# Mutating an antibody against the beta-1-syntrophin PH domain

The target is the pleckstrin homology (PH) domain of human beta-1-syntrophin. The site spans a short helix, neighbouring strands and loops, and the start of the chain.

Target sequence: EIRHLGWLAEKVPGESKKQWKPALVVLTEKDLLIYDSMPRRKEAWFSPVHTYPLLATRLVHSGPGKGSPQAGVDLSFATRTGTRQGIETHLFRAETSRDLSHWTRSIVQGCH

Starting antibody Fv: VH: QVQLVQSGAEVKKPGSSVKVSCKASGGGRTLIYYSWVRQAPGQGLEYLGYILPILDITRYNQKFKGRVTITADKSTSTAYMELSSLRSEDTAVYYCAREEIPLSTQKMKEYWGQGTMVTVSS VL: DVVMTQSPLSLPVTLGQPASISCRSSQSLLDSNGNNLLYWFQQRPGQSPRRLIYKVSNLDSGVPDRFSGSGSGTDFTLKISRVEAEDVGVYYCMQDTHDPATFGQGTKLEIK

Co-folded model of the target and the binder:
């Protein structure tokens, strides 16, 4: 049920371009779930701050992956999710090229 | 559908350590907590701590933090609890519990091992 | 640590009659999401504990509807509408709002 789980930085919308906040991100078979901190209690796992259904989500940007000559220059990726209120774009940043490659590959596989 | 089988009863001397295992059979790849609870003879339940193996996070009841270690082996689906510097008041049945947190259904499932009697006597 | 106080500690009941068990916490069990993280467990003679009720009033799977839970804040109640022979055992409340999780002393239910 869980394909991948880990910490990413997520870009704060509508503010300075320099604001990034830590997010615990969970990729399930159906959703990308966002938690703004480690859930303190077991029940808090059911209350992500955001849920991006993979059926309505696609990867729209990815920095160069592990093995590229430019690996490590851009560790970000972006997703675009269609919602009832419109299209939302979300920017994330991994800590390493290996993590970036793992996240982007896993998300692309989950969107199929 | 998940079954938890704990290691057998142990008799220990004061000052020694005990390590109890808890092997899970069945279950899917979801968020899993293993918790340890003990029950002294004729007494109630006392919480020791837990591990969330996927994130390598442990939490211990402060009463036991210096003496209890909880670990897990993901490849064998086995949780362990080790209690050191044993005293006679540590005589109890030690239970493991596995909580599965399937995010898609949002309904936690809980499974308990059969318990392991640990007797501390000289 | 949060102290959980159960009453009564011994509860003899005639078959078919109602039973009621009180649980009081030394601190409010209401979390920031508006949930009281209060649970009830049953331990039949010679068996491992079994969760009956989660979050005050929600029956766990396979638990008969003669069990019910109520309360909020610091005062909680487990009720059995008609006691059956299989209900013999010790009942524990547990809180998980505050670290560490703590149990009440237990209420031994017996058929008289």
């Amino acid at each position: 049920e869980i394909r991948h789980l880990g910490w990413l930085a997520e870009k704060v919308p509508g503010e300075s371009k320099k604001q990034w906040k830590p997010a615990l991100v969970v990729l399930t078979e159906k959703d990308l779930l966002i938690y703004d901190s480690m859930p303190r209690r077991k029940e808090a796992w059911f209350s992500p701050v955001h849920t991006y259904p993979l059926l309505a989500t696609r990867l729209v940007h990815s920095g160069p992956g592990k093995g590229s000559p430019q690996a490590g220059v851009d560790l970000s990726f972006a997703t675009r999710t269609g919602t009832r209120q419109g299209i939302e774009t979300h920017l994330f940043r991994a800590e390493t090229s290996r993590d970036l490659s793992h996240w982007t590959r896993s998300i692309v596989q989950g969107c199929h | 559908q998940v079954q938890l089988v704990q290691s057998g009863a142990e008799v220990k001397k004061p000052g020694s350590s005990v390590k109890v295992s808890c092997k899970a059979s069945g279950g899917g790849r979801t968020l899993i907590y293993y918790s340890w609870v003990r029950q002294a003879p004729g007494q109630g339940l006392e919480y020791l701590g837990y591990i969330l193996p996927i994130l390598d996070i442990t939490r211990y009841n402060q009463k036991f933090k210096g003496r209890v270690t909880i670990t897990a082996d993901k490849s064998t689906s086995t949780a362990y609890m080790e209690l050191s510097s044993l005293r006679s008041e540590d005589t109890a049945v030690y239970y493991c519990a596995r909580e599965e947190i399937p995010l898609s259904t949002q309904k936690m499932k809980e499974y308990w091992g059969q318990g392991t009697m640990v007797t501390v006597s000289s | 640590d949060v102290v959980m106080t159960q009453s009564p500690l011994s509860l003899p009941v005639t078959l078919g009659q109602p039973a009621s068990i009180s649980c009081r916490s030394s601190q409010s069990l209401l979390d920031s999401n508006g949930n009281n993280l209060l649970y009830w467990f049953q331990q039949r003679p010679g068996q491992s504990p079994r969760r009956l009720i989660y979050k005050v009033s929600n029956l766990d799977s396979g638990v008969p509807d003669r069990f019910s839970g109520s309360g909020s804040g610091t005062d909680f109640t487990l009720k059995i509408s008609r006691v059956e022979a299989e209900d013999v055992g010790v009942y524990y409340c547990m809180q998980d709002t505050h670290d560490p999780a703590t149990f009440g002393q237990g209420t031994k239910l017996e058929i008289k």

Every structure and outcome here is a prediction, and none comes from measurement. H: and L: mark the antibody's heavy and light chains, target residues have no prefix, and numbering is sequential along each chain. Each variant is compared with the parent sequence, the best design so far.

## H:R29W and L:D96W

What happens when H:R29W and L:D96W are introduced? Predicted binding decreases, so the parent stays.

H:Arg29 makes a backbone hydrogen bond with Ile2, whereas tryptophan finds no lasting contact. L:Trp96 keeps its backbone bond to Arg41 and rests against Arg41 and Lys42, but removes an acid beside these positive residues. Either change could explain the loss.

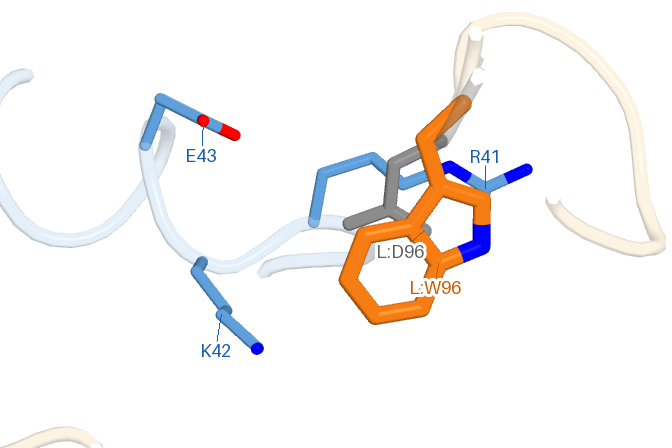
L:D96W is shown with the old side chain gray, the new one orange, and the target's Arg41, Lys42 and Glu43 blue. Dashes in these pictures mark polar contacts in a single prediction; the description keeps to bonds found in a majority of the models.

## H:L31I

Does H:L31I retain, exceed or fall short of the parent's binding? It slightly exceeds it in the prediction and is carried forward.

Both side chains at this CDR-H1 position touch Ile2 and Trp45, and H:Leu103 now reaches Ile2 too. Isoleucine branches nearer the backbone, which may suit this hydrophobic patch a little better.

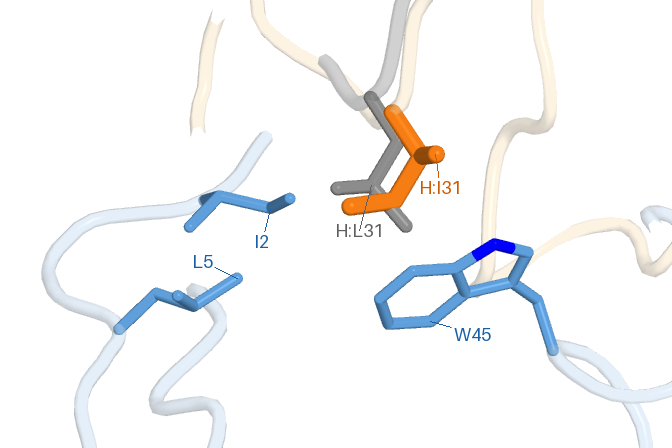
H:L31I is shown with Ile2, Leu5 and Trp45.

## H:T30S, H:I101L and H:S104R

Are H:T30S, H:I101L and H:S104R bad news for binding? No, the predicted effect is about neutral, and the parent stays.

H:Ser30 only grazes Ile2, as threonine does, and H:Leu101 keeps isoleucine's contacts with Lys42, Trp45 and Phe46. Unlike serine, H:Arg104 reaches Lys30, where repulsion between like charges may offset the added packing.

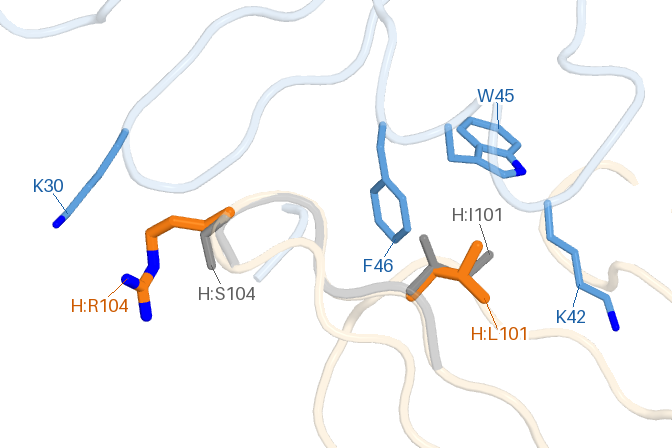
H:I101L and H:S104R are shown with Lys30, Lys42, Trp45 and Phe46.

## H:I31L and H:I101L

How does binding respond to H:I31L with H:I101L? It is predicted to decrease slightly, and neither is kept.

Both leucines touch the same residues as the isoleucines they replace, but H:Leu103 loses Ile2. Undoing the earlier H:L31I mutation may be enough to explain the dip.

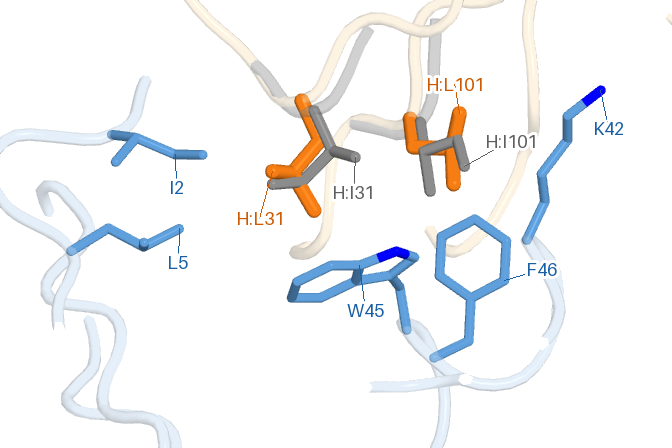
H:I101L and H:I31L are shown with Ile2, Leu5, Lys42, Trp45 and Phe46.

## H:I57F, H:E99H, H:I101A and L:Y39H

Does a variant with H:I57F, H:E99H, H:I101A and L:Y39H match, beat or trail the parent? Its predicted binding trails far behind, and it is dropped.

In the parent, H:Ile57 touches Met38, H:Glu99 forms a salt bridge with Lys42, H:Ile101 lies against the helix, and L:Tyr39 hydrogen-bonds to Glu43. The variant cannot be placed reliably on the target, so its contacts are unknown and no single mutation can be blamed.

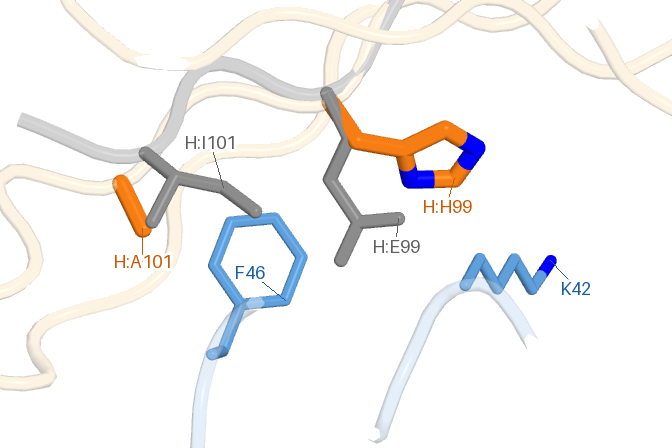
H:I101A and H:E99H are shown with Lys42 and Phe46, the old binder overlaid on the new pose.

## H:T30F and H:L103Y

Do H:T30F and H:L103Y spell trouble for binding? No, predicted binding rises slightly, and this becomes the parent sequence.

H:Phe30 rests on Glu1, where threonine only brushes Ile2. In CDR-H3, H:Tyr103 keeps leucine's contacts with Ile2 and Leu33 and adds Val26, Thr28 and Phe46. It also hydrogen-bonds to Tyr35 and the Trp45 backbone, which a leucine side chain cannot do. Either ring may contribute.

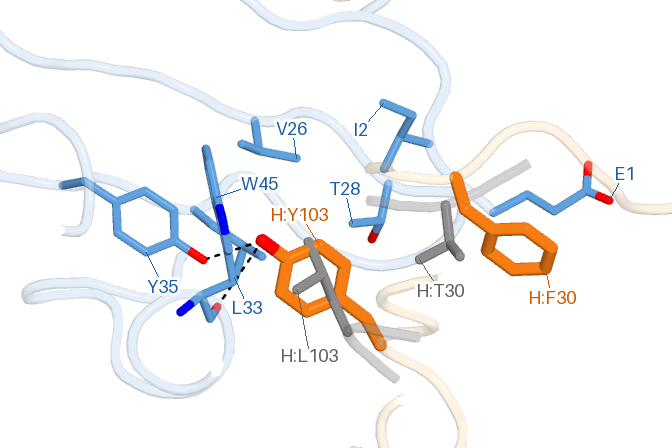
H:L103Y and H:T30F are shown with Glu1, Ile2, Val26, Thr28, Leu33, Tyr35 and Trp45.

## H:F30T, H:I101F, H:Y103L and H:S104R

What do H:F30T, H:I101F, H:Y103L and H:S104R do to binding? It increases slightly in the prediction, and all four are carried forward.

The previous two mutations are undone, returning H:Leu103 to Ile2, Leu33 and Trp45. H:Phe101 lies against Lys42 and Phe46, where isoleucine meets Trp45 and Phe46. Since H:Arg104 hardly reaches Lys30, the new ring is the likelier source of the gain, though it is not tested alone.

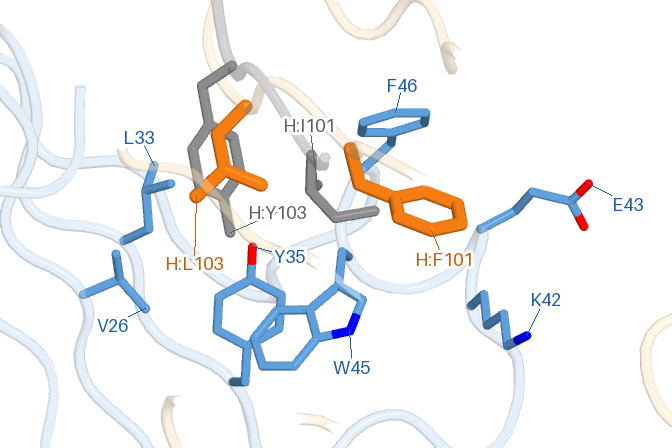
H:Y103L and H:I101F are shown with Leu33, Lys42, Trp45, Phe46 and their neighbours.

## H:I57T, H:F101L and H:Q106L

With H:I57T, H:F101L and H:Q106L, does binding match, exceed or fall short of the parent's? It is predicted to fall short, so the parent stays.

H:Thr57 still touches Met38. H:Leu101 adds Trp45 to its contacts but lacks the broad aromatic face. H:Leu106 stays against Phe46 yet loses glutamine's hydrogen bond to that residue's backbone. The missing ring and bond are both plausible costs.

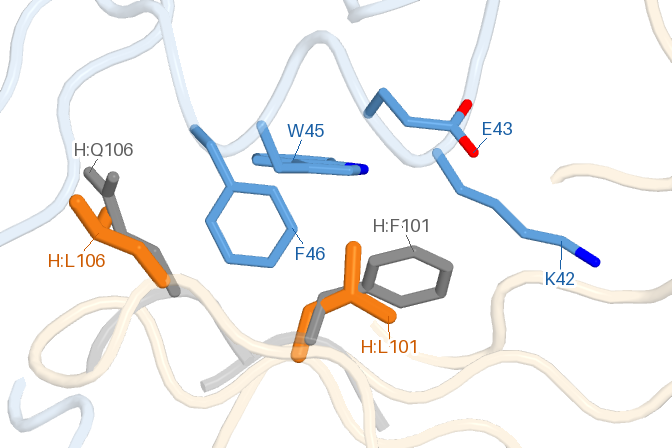
H:F101L and H:Q106L are shown with Lys42, Glu43, Trp45 and Phe46.

## H:I57T, L:S32E and L:N33L

Is combining H:I57T, L:S32E and L:N33L bad news? No, modestly good news: predicted binding rises slightly, and all three join the parent sequence.

In CDR-L1, L:Glu32 forms a salt bridge with Arg41, where serine has no stable partner. L:Leu33, like the asparagine before it, makes no lasting contact. H:Thr57 keeps Met38, which H:Leu55 now also touches. The charge pair is the likeliest explanation, although it is not isolated.

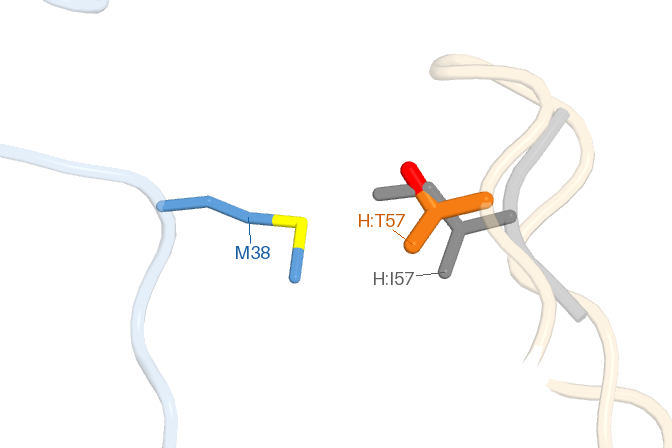
H:I57T is shown with Met38.

## H:F101V, H:R104T and H:Q106G

What follows from introducing H:F101V, H:R104T and H:Q106G? Computed binding decreases, and none is kept.

H:Val101 touches Trp45 and Phe46 but loses Lys42, and H:Gly106 gives up most of glutamine's contact with Phe46. H:Thr104 trades Lys30 for hydrogen bonds to Glu1. Thinner packing on the helix may outweigh those new bonds.

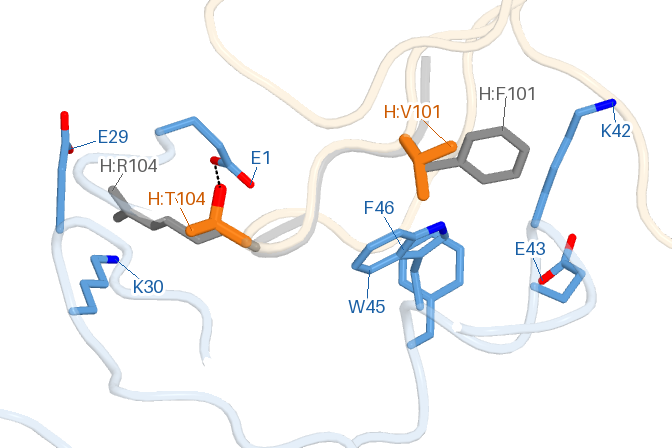
H:F101V and H:R104T are shown with Glu1, Lys30, Lys42, Trp45, Phe46 and their neighbours.

## H:I54Y

Does H:I54Y retain, exceed or fall short of the parent's binding? It roughly retains it in the prediction, and the parent stays.

Tyrosine covers Ile2 and Leu5 from CDR-H2 just as isoleucine does, while H:Leu55 loses Trp45 and H:Met108 loses Glu43. There seems to be room for a ring here, but no net reward.

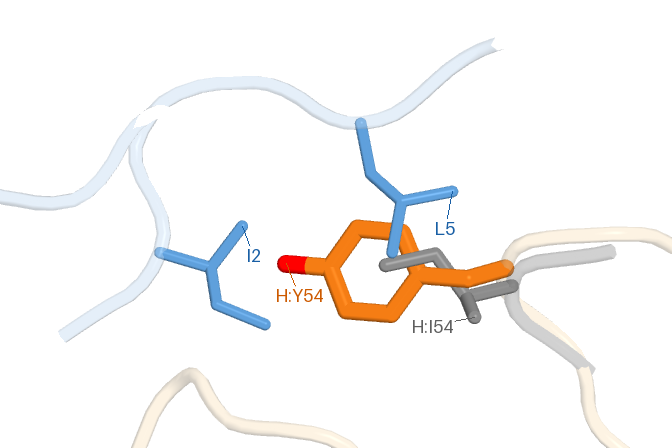
H:I54Y is shown with Ile2 and Leu5.

## H:Y33N, H:Y50E and L:T97Q

Are H:Y33N, H:Y50E and L:T97Q bad news for binding? Yes, predicted binding suffers greatly, and the variant is dropped.

H:Tyr33 and H:Tyr50 both press against Lys42, and H:Tyr33 also touches and hydrogen-bonds to Trp45. H:Asn33 scarcely reaches Lys42, and H:Glu50 has no stable contact. L:Gln97 adds hydrogen bonds to Arg40 and Arg41, but these apparently cannot make up for the tyrosines.

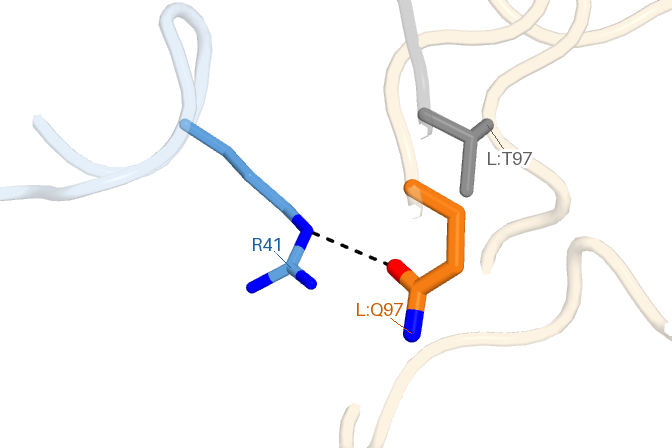
L:T97Q is shown with Arg41.

## H:R104N

What happens to binding with H:R104N? It is predicted to stay about level, so arginine remains.

Arginine lies against the like-charged Lys30, whereas asparagine only skims Glu1, Thr28, Glu29 and Asp31. Packing and repulsion disappear together, suggesting that arginine contributes little overall.

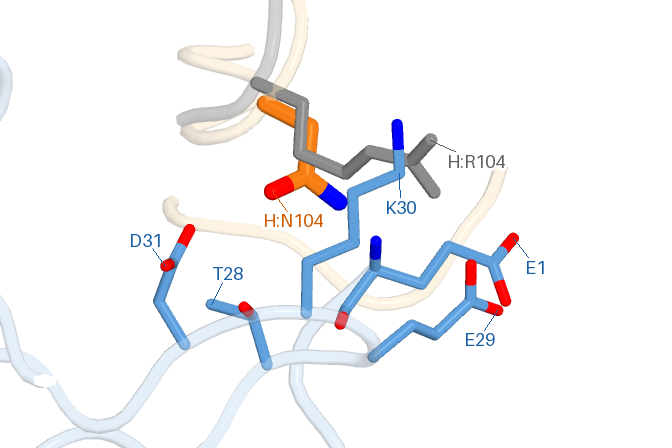
H:R104N is shown with Glu1, Thr28, Glu29, Lys30 and Asp31.

## H:I31L, H:F101L, H:K109G and L:E32S

Does a variant with H:I31L, H:F101L, H:K109G and L:E32S match, beat or trail the parent? It trails by a wide margin in predicted binding and is set aside.

L:Ser32 loses the salt bridge to Arg41. The two leucines preserve their positions' contacts, though with different shapes. H:Lys109 has no lasting target contact, but glycine there could loosen CDR-H3. Several costs may add up, as the contacts alone do not explain so large a drop.

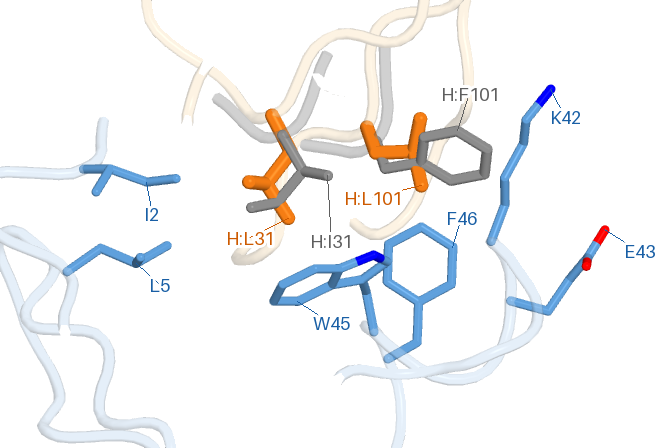
H:F101L and H:I31L are shown with Ile2, Leu5, Lys42, Glu43, Trp45 and Phe46.

## H:E99Y

Does H:E99Y spell trouble for binding? Yes, binding is predicted to suffer, so glutamate stays.

The salt bridge from H:Glu99 to Lys42 disappears, and tyrosine finds no stable partner. L:Asp96 pairs with Lys42 instead, but sits near the like-charged Glu43, which may make it a poor substitute.

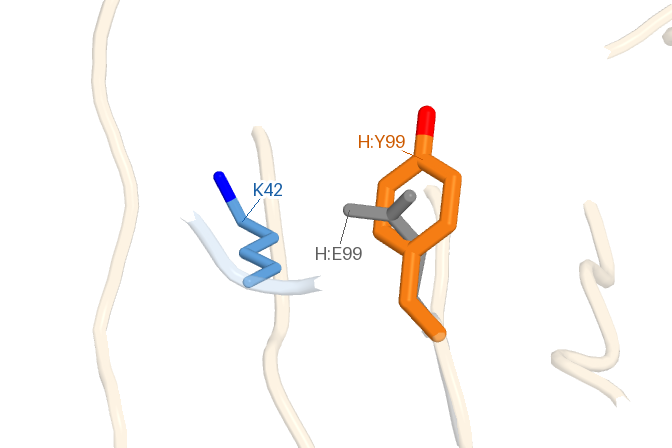
H:E99Y is shown with Lys42.

## What this target wants from a binder

The best design carries H:L31I, H:I57T, H:I101F, H:S104R, L:S32E and L:N33L. Its predicted binding is far better than the starting antibody's, and its interface is modelled with confidence.

Final sequence: VH: QVQLVQSGAEVKKPGSSVKVSCKASGGGRTIIYYSWVRQAPGQGLEYLGYILPILDTTRYNQKFKGRVTITADKSTSTAYMELSSLRSEDTAVYYCAREEFPLRTQKMKEYWGQGTMVTVSS VL: DVVMTQSPLSLPVTLGQPASISCRSSQSLLDELGNNLLYWFQQRPGQSPRRLIYKVSNLDSGVPDRFSGSGSGTDFTLKISRVEAEDVGVYYCMQDTHDPATFGQGTKLEIK

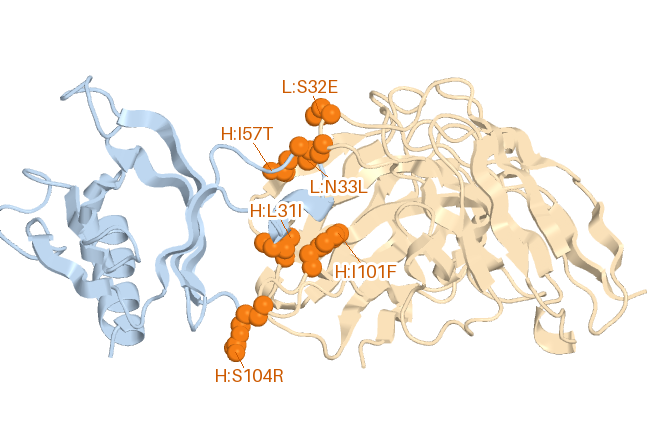
The whole final complex is shown with the target pale blue, the binder pale orange, and side chains that differ from the start as orange spheres.

The predictions favor acids facing the target's Arg41 and Lys42. H:Glu99 pairs with Lys42 and has the support of a single mutation, while L:Asp31 and L:Glu32 pair with Arg41. They also favor aromatic rings around the helix, namely H:Tyr33, H:Tyr50 and H:Phe101, along with H:Gln106 against Phe46, although that evidence comes from combined mutations.

On the hydrophobic patch around Ile2, Leu33 and Trp45, isoleucine is slightly preferred to leucine at H:31, and H:103 appears to accept leucine or tyrosine. H:54 and H:104 tolerate the single mutations tried. The predictions argue against removing the paired acids or shrinking the side chains that cover the helix, even when new hydrogen bonds appear elsewhere.